# Minibinder design against a Bacillaceae universal stress protein

Target, a universal stress protein from Bacillaceae: MYRNILLATDGSVHSKRAALNAIYIANCCSESKVEIVMVSDPSKAKTETLHNWNSSEFVDKNRGKISEVEKLVKESGLNYEVVILKGEPGQVLVDYINNKGTDLAIMGSRGLNVLQEFVLGSVSHKVTKRANCPVLIVK

Starting binder: DDDDDEGGFAIVVDLEPGGSDKELMNALLDMLERGVRIGKIKHMETALSMLLEKFPKERKEILRFLRRAIKEAIKNQ

The predicted pose of the binder on its target:
């Protein structure tokens, strides 16, 4: 069965673990496409980044942030695509997932708090509540 | 605006080589049960289809689990 699997990434160490889990899960499907999605948030970007918004230089700069995640997915032999979106991460991911018809979303977590308890980030929480597909959160 | 009831739930995983199949199966069973309980068709379909595709030898146990989840959901209405 064909599965459209979304891997949300911000280029952090948690994104690498999420990528490894996404690769494992996608390989469990007989046919799948992995969309590697990064959201660039202008409200948190440096002035330089905002200045270069929508240029080819901006795209290349953001693509570099996920290059290790892309490399992992590419080397696995999976059918994949890189998607860079602009806006508030939670809202933009939810809109993309719900309009694209994503079958499964995979996201990293923020890790452990001071009490070694699992902590969901605000983006993961919003996507979990509002996406119309199941969401897997990778520790 | 509210805490839950709007779209879904997260399943938390830590899939590793050597132990990932068991954790994946448990995560998908959890997704299936919760999808049945709250009436999320996409979650049920995704979980069930992945379970049956990845764990075909466990088909009878997976379907028995689903039947139990449905009975429990009806009982709690």
């Amino acid at each position: 069965m064909y599965r459209n699997i979304l891997l949300a990434t911000d280029g952090s160490v948690h994104s690498k673990r999420a990528a490894l889990n996404a690769i494992y899960i996608a390989n469990c499907c007989s046919e799948s496409k992995v969309e590697i999605v990064m959201v660039s948030d202008p409200s948190k970007a440096k002035t330089e980044t905002l200045h270069n918004w929508n240029s080819s230089e901006f795209v290349d700069k953001n693509r570099g942030k996920i290059s290790e995640v892309e490399k992992l997915v590419k080397e696995s032999g999976l059918n994949y695509e890189v998607v860079i979106l602009k806006g508030e991460p939670g809202q933009v991911l939810v809109d993309y997932i719900n309009n694209k018809g994503t079958d499964l979303a995979i996201m990293g977590s923020r890790g452990l708090n001071v009490l070694q308890e699992f902590v969901l980030g605000s983006v993961s929480h919003k996507v979990t509540k509002r996406a119309n597909c199941p969401v897997l959160i990778v520790k | 605006d509210d805490d839950d009831d709007e779209g879904g739930f997260a399943i938390v995983v830590d899939l590793e080589p050597g132990g990932s199949d068991k954790e994946l199966m448990n995560a998908l069973l959890d997704m299936l049960e919760r999808g049945v309980r709250i009436g999320k068709i996409k979650h049920m379909e995704t979980a069930l289809s992945m379970l049956l595709e990845k764990f075909p030898k466990e088909r009878k146990e997976i379907l028995r689990f689903l039947r139990r989840a449905i009975k429990e959901a009806i009982k709690n209405q």

None of these binders has been made or assayed, so all structures and binding effects are predictions.

Candidate 1. The binder takes Gly7→Tyr/Lys42→Thr. Loop residue Gly7 only grazes target Thr128 and Lys129, while Lys42, in helix 2, salt-bridges to target Asp103, hydrogen-bonds to the Thr102 backbone and packs against Cys133. Predicted affinity turns out far lower, and no reliable complex emerges. Threonine is too short and uncharged to reproduce the salt bridge, and tyrosine may stiffen the loop; either could be responsible.

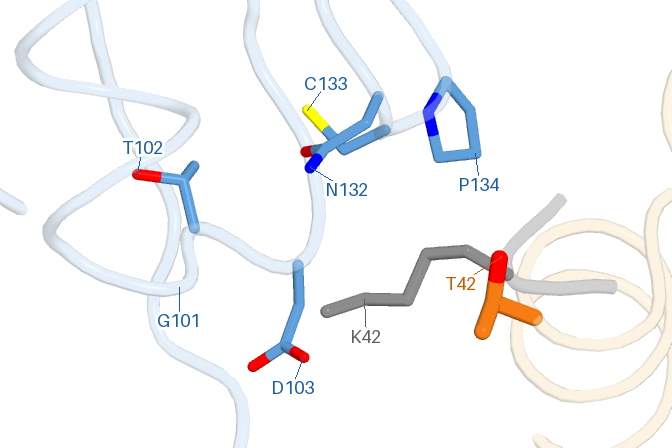
Lys42→Thr near target Thr102, Asp103 and Cys133, with the old side chain gray, the new one orange and target residues blue. These views use one predicted model apiece and draw its polar contacts as dashes; the discussion ignores those that don't recur across predictions.

Candidate 2. The mutation is Glu53→Met, in helix 2. The glutamate rests against target Cys29 and Ser30 and hydrogen-bonds to the serine's side chain and backbone. Introduce methionine and what you get is a predicted decline in binding. The packing survives but the hydrogen bonds do not, suggesting that filling this space is not enough.

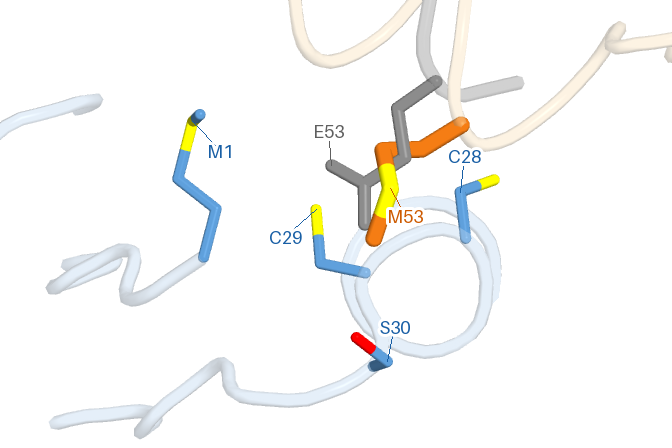
Glu53→Met beside target Cys29 and Ser30.

Candidate 3. His43→Val/Lys54→Tyr alters helix 2, where His43 contacts target Cys133 and Pro134, and Lys54 lies against target Cys28. For this pair, modelled binding is lower. Tyr54 keeps Cys28, adds Cys29 and hydrogen-bonds to the target's Ile25 backbone, but Val43 reaches only Pro134. The lost Cys133 contact may outweigh the additions, though the mutations are not separated.

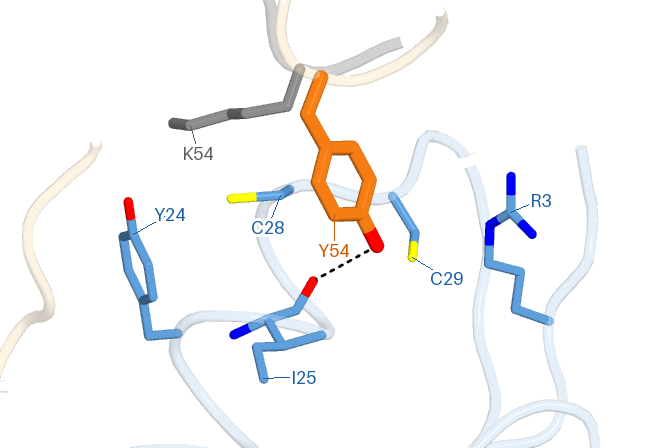
Lys54→Tyr near target Ile25, Cys28 and Cys29.

Candidate 4. Asp30→Glu lengthens a helix 1 residue that has no persistent contact with the target. The computed binding call is a gain, and this becomes the incumbent. Glu30 also stays clear of the target, so contacts offer no explanation. Glutamate suits helices better than aspartate and may steady the binder's fold.

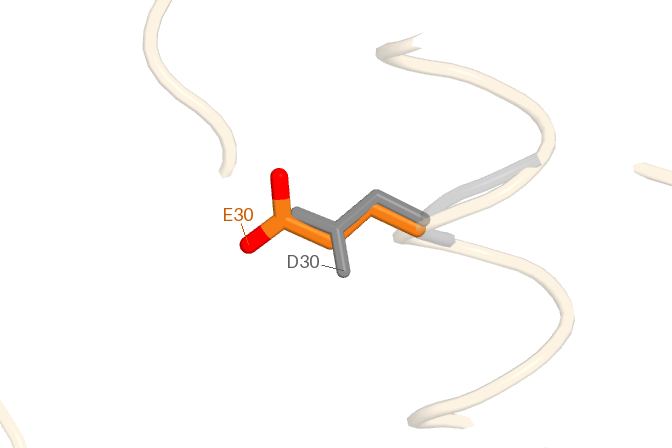
Asp30→Glu, with no target residue close enough to draw.

Candidate 5. The mutations are Ile11→Val/Ser20→Ala. Ile11, in the binder's strand, pairs through its backbone with target Val135 and Ile137 and packs on Leu136; Ser20, in helix 1, only brushes target Tyr24. The variant is predicted to bind more strongly than the incumbent, and both mutations are carried forward. Val11 retains the isoleucine's contacts, Ala20 settles against Tyr24, and binder Ala10 picks up target Val135. A methyl group plausibly suits the aromatic ring, although the credit cannot be divided.

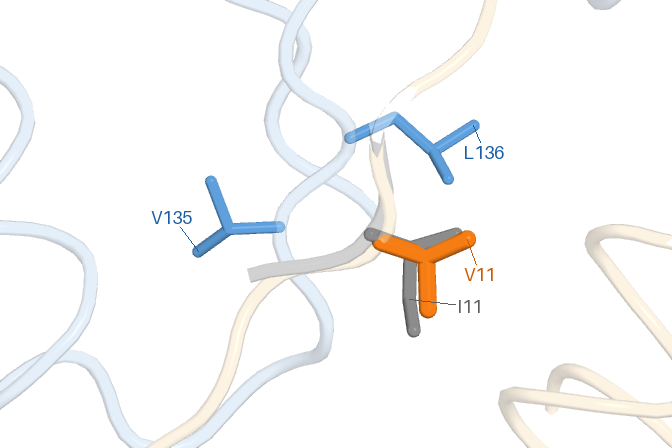
Ile11→Val beside target Val135 and Leu136.

Candidate 6. Next is Val11→Ala/Glu53→Gln. Val11 supplies strand pairing and packing on target Leu136, while Glu53 now hydrogen-bonds to the target's Met1 backbone as well as Ser30. Affinity is predicted to be much lower. Ala11 still pairs but no longer reaches Leu136. Gln53 bonds to the target's Cys29 and Ser30 backbones, giving up Met1 and the serine hydroxyl, and binder Leu24 leaves target Cys28. Thinner strand packing and the missing charge are both plausible causes.

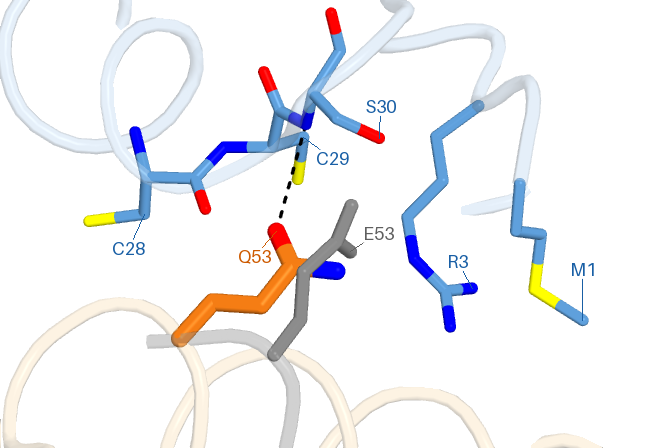
Glu53→Gln near target Met1, Cys29 and Ser30.

Candidate 7. Phe9→Lys/Ala10→Asn/Glu53→Tyr changes the loop before the strand, along with helix 2. Phe9 skims target Thr128 and Val135, Ala10 packs on both, and Glu53 bonds to target Met1 and Ser30. Make these changes and the forecast is a steep decline in binding, with no dependable placement of the binder. Polar side chains may fit poorly beside Val135, and tyrosine cannot mimic a carboxylate, but their effects are entangled.

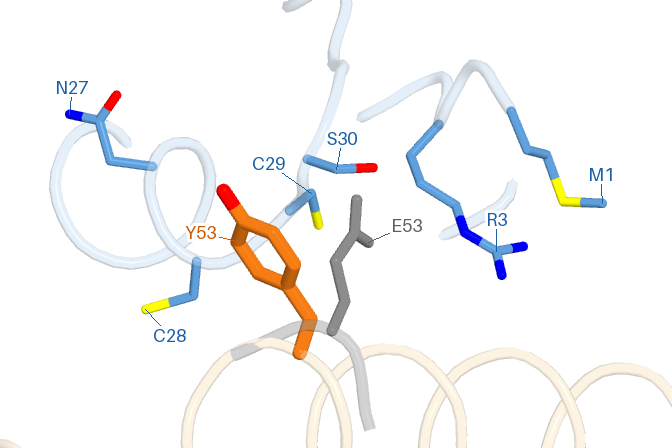
Glu53→Tyr near target Met1, Arg3, Cys29 and Ser30.

Candidate 8. The set is Ala20→Ile/Met50→Gln/Glu53→Asn. Ala20 sits on target Tyr24, Met50 in helix 2 lies against target Arg3 and Leu104, and Glu53 holds target Met1 and Ser30. For this variant, computed binding is far lower, and the complex is too uncertain to read. Glutamine puts a polar amide by Leu104, asparagine shortens and neutralizes position 53, and isoleucine adds bulk; any could contribute.

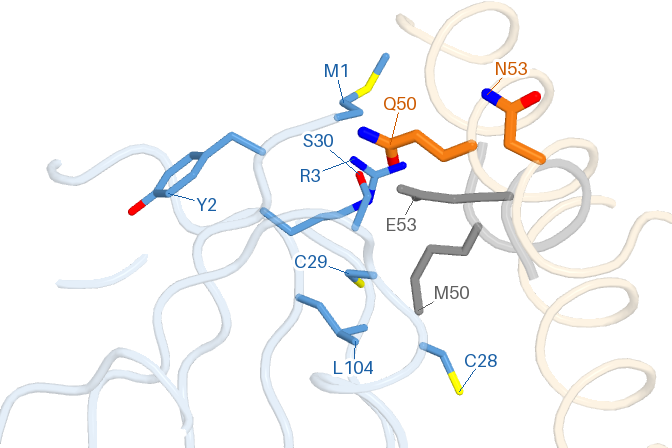
Glu53→Asn/Met50→Gln, overlaid on the incumbent's pose, near target Arg3, Ser30 and Leu104.

Candidate 9. In Val12→Pro/Ile41→Ala, the strand valine packs against target Phe118 and Lys139, whereas Ile41 in helix 2 has no lasting target contact. The predicted call is a large loss, with no trustworthy binding geometry. Proline lacks an amide hydrogen and restricts the backbone, so it probably distorts the strand. Trimming Ile41 could also weaken the binder's own fold.

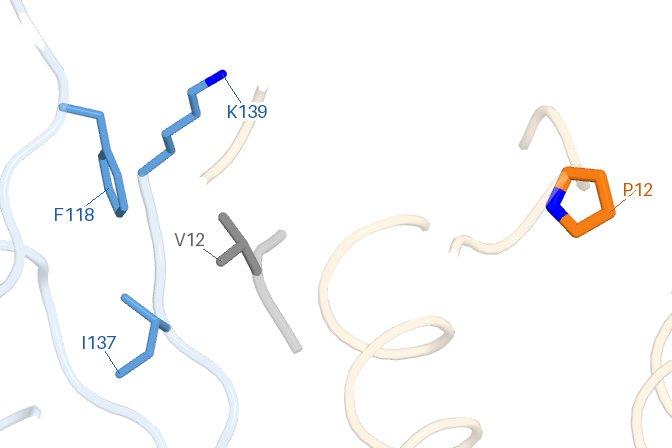
Val12→Pro, overlaid on the incumbent's pose, near target Phe118, Ile137 and Lys139.

Candidate 10. Ala20→Gly/Leu24→Ile modifies helix 1. Both old residues contact target Tyr24, and the leucine also reaches Cys28. This variant is expected to bind much more weakly than the incumbent. Gly20 hardly meets the tyrosine, Ile24 trades Cys28 for target Ile25, and binder Glu53 loses its packing and side-chain bond with target Ser30. Glycine and β-branched isoleucine both favor helices less than the residues they replace, which may unsettle this face.

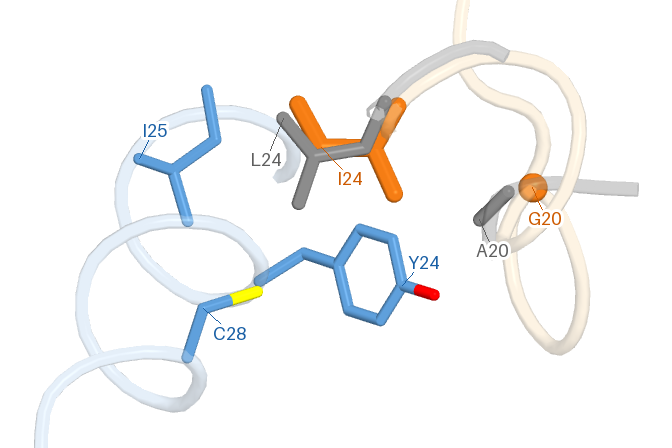
Ala20→Gly/Leu24→Ile near target Tyr24, Ile25 and Cys28.

Candidate 11. The mutations are Glu6→Leu/Val13→Ala/Glu53→Leu. Loop residue Glu6 salt-bridges to target Lys129, strand residue Val13 pairs with target Ile137 and Lys139 and packs on Val138, and Glu53 bonds to target Met1 and Ser30. Modelled affinity comes out far lower, and no convincing pose is found. Leucine side chains cannot make either glutamate's polar contacts, and alanine offers Val138 less surface. The shares of blame are unknown.

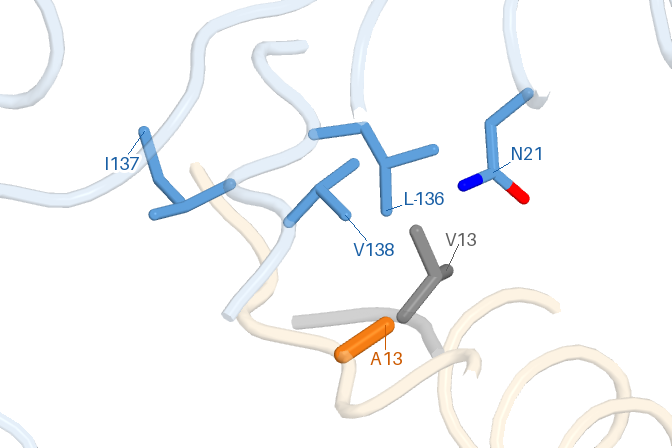
Val13→Ala near target Leu136, Ile137 and Val138.

Candidate 12. Glu6→Asn/Val13→Ile/Glu23→Gln replaces the salt-bridge partner of target Lys129, the strand residue on target Val138, and a helix 1 residue with no stable target contact. Introduce all three and the prediction is improved binding, making this the incumbent. Asn6 and binder Gly8 form backbone hydrogen bonds with target Lys129, while Asn6 and binder Asp4 engage target Arg130. Ile13 adds packing on target Asn21 and Leu136; Gln23 remains away from the interface. A better-seated loop or fuller strand packing could explain the gain.

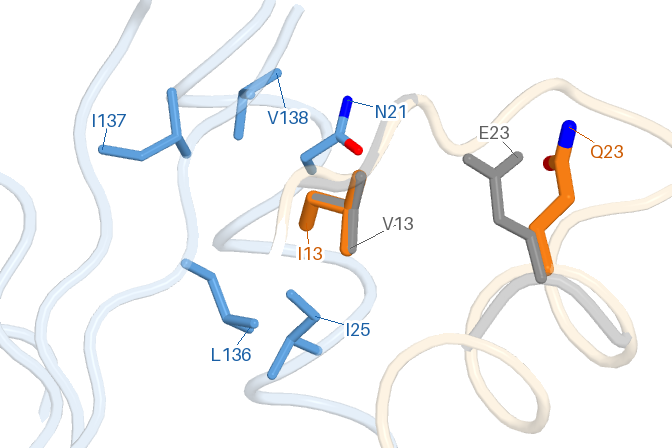
Val13→Ile/Glu23→Gln, with target Asn21, Leu136 and Val138 among the residues drawn.

Candidate 13. Ile13→Val alone reverses the strand mutation, at a residue touching target Asn21, Leu136 and Val138. For this reversion, predicted binding is about steady, and the incumbent keeps Ile13. Valine retains the backbone pairing and Val138 but loses Asn21 and Leu136. That extra packing apparently matters little, which points to Asn6, Gln23 or both as the source of the preceding gain.

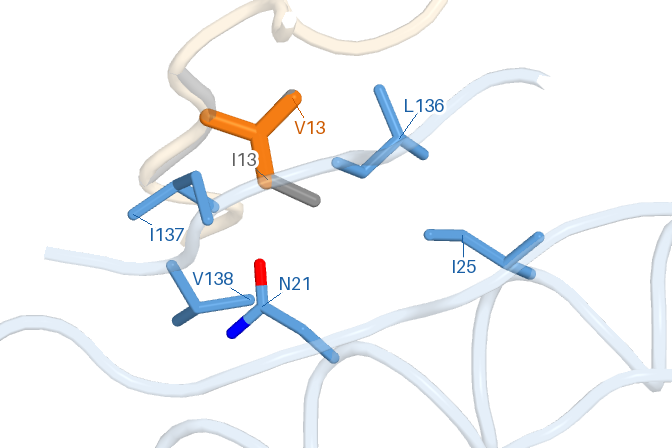
Ile13→Val near target Asn21, Leu136 and Val138.

Candidate 14. Phe9→Tyr/Leu24→Ile combines a loop residue that grazes target Thr128 and Val135 with the leucine on target Tyr24 and Cys28. The modelled call is a heavy loss. Tyr9 remains marginal, and Ile24 again swaps Cys28 for target Ile25. Backbone bonds from binder Gly8 to target Lys129 and from binder Asp21 to target Tyr24 disappear. Ile24 also featured in candidate 10, making it a suspect, though it is never tried alone.

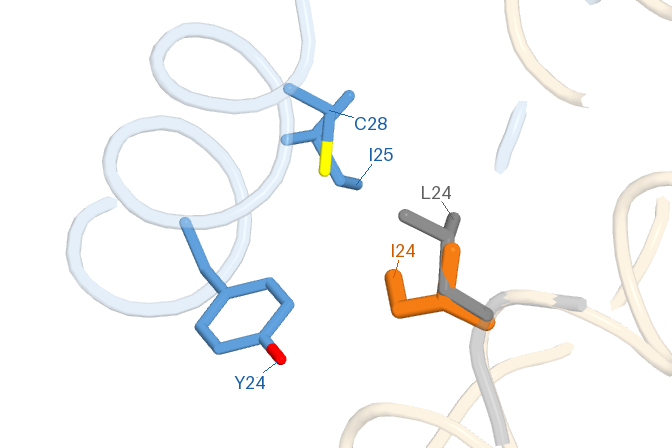
Leu24→Ile near target Tyr24, Ile25 and Cys28.

Candidate 15. Ala20→Leu enlarges the helix 1 side chain resting on target Tyr24. The variant is predicted to bind more weakly than the incumbent. Leu20 still contacts the ring, while binder Ile13 loses target Asn21 and Leu136. Those contacts looked dispensable in candidate 13, so their loss may simply signal that extra bulk shifts the binder.

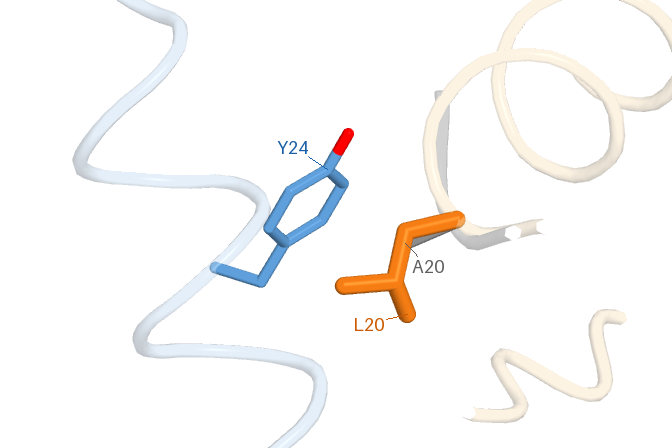
Ala20→Leu beside target Tyr24.

Candidate 16. Leu15→Phe sits in the loop after the strand. The leucine packs on target Asn21, Tyr24 and Ile25, and its backbone hydrogen-bonds to Asn21. Computed affinity turns out lower. Phe15 keeps the Asn21 packing but loses Tyr24 and Ile25, and its backbone bond moves to target Arg17. The rigid ring seems a poorer fit against this target helix.

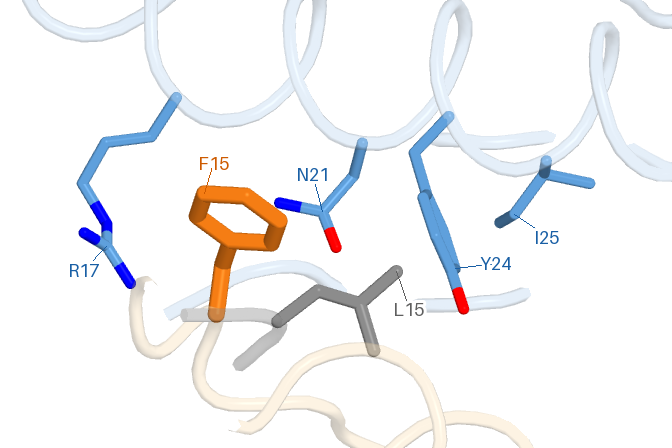
Leu15→Phe near target Arg17, Asn21, Tyr24 and Ile25.

Candidate 17. Ala20→Ile/Lys54→Met replaces the residues on target Tyr24 and Cys28, respectively. Introduce the pair and a sharp decline in binding is expected. Ile20 stays on Tyr24, and Met54 spreads across target Tyr24, Ile25 and Cys28. However, binder Leu15 loses its Tyr24 packing and its hydrogen bond to target Asn21. Crowding around the tyrosine would agree with the Leu20 result, but either mutation could cause it.

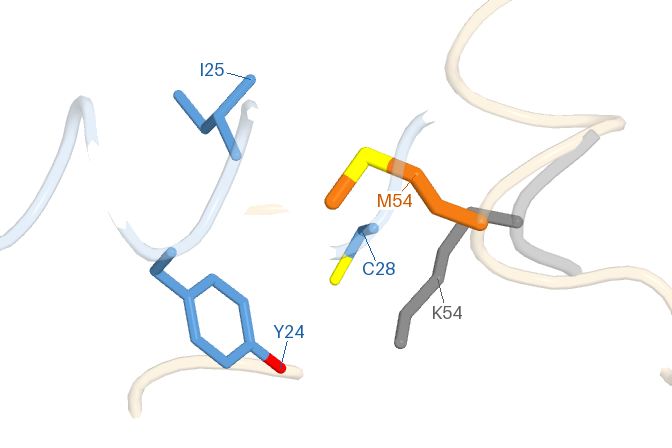
Lys54→Met near target Tyr24, Ile25 and Cys28.

Candidate 18. Asp4→Glu/Ala10→Tyr alters the N-terminal loop. Asp4 salt-bridges to target Arg130, and Ala10 packs on target Thr128, Val135 and Ile137. For this pair, predicted binding is lower. Tyr10 adds target Leu120, but Glu4 has no sustained contact, and binder Asn6 and Gly8 lose their hydrogen bonds to the target backbone at Lys129 and Arg130. The added packing probably cannot repay a dislodged loop, whichever mutation moves it.

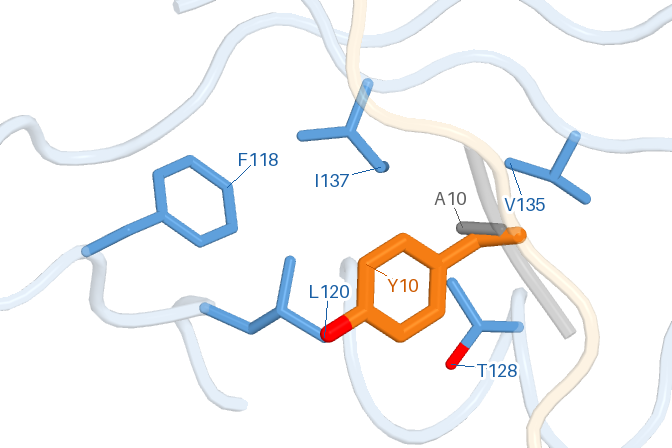
Ala10→Tyr near target Leu120, Thr128, Val135 and Ile137.

The best design is candidate 12, carrying Glu6→Asn/Ile11→Val/Val13→Ile/Ser20→Ala/Glu23→Gln/Asp30→Glu. It is predicted to bind far better than the starting binder, with a confidently modelled interface.

Final binder: DDDDDNGGFAVVIDLEPGGADKQLMNALLEMLERGVRIGKIKHMETALSMLLEKFPKERKEILRFLRRAIKEAIKNQ

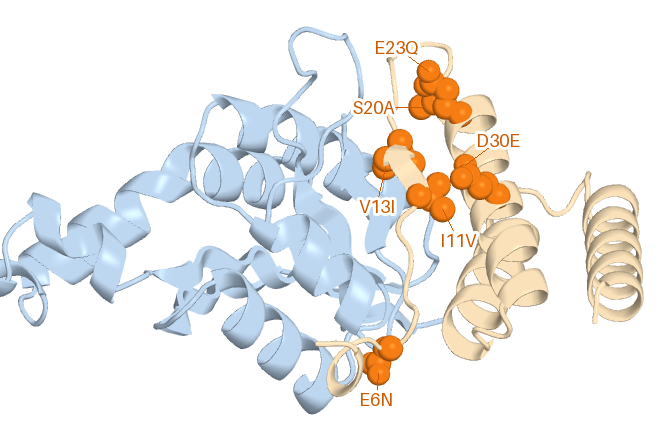
The whole final complex, with the target pale blue, the binder pale orange and side chains that differ from the start as orange spheres.

The predictions favor a binder that pairs a strand with target Val135 through Lys139. That strand carries β-branched residues: valine at binder positions 11 and 12, and valine or isoleucine at 13. Ahead of it, the favored loop has Asp4 against target Arg130, Asn6 and Gly8 bonding to the target's Lys129 backbone, and a small Ala10.

Along the target helix bearing Asn21, Tyr24, Ile25 and Cys28, shape appears to matter more than bulk: the binder does best with Leu15, Ala20 and Leu24. On helix 2, the favored design retains Lys42 for target Asp103, His43 for Cys133 and Pro134, Met50 for Leu104, and Lys54 for Cys28. Binder Glu53 hydrogen-bonds to target Ser30 and, in the final model, salt-bridges to Arg3; every candidate replacing it has weaker predicted binding.

Single mutations argue against methionine at binder position 53, leucine at 20 and phenylalanine at 15. Proline or alanine in the strand, isoleucine at 24 and larger hydrophobic replacements at 10 or 54 also look unfavorable, though that evidence comes only from combined mutations.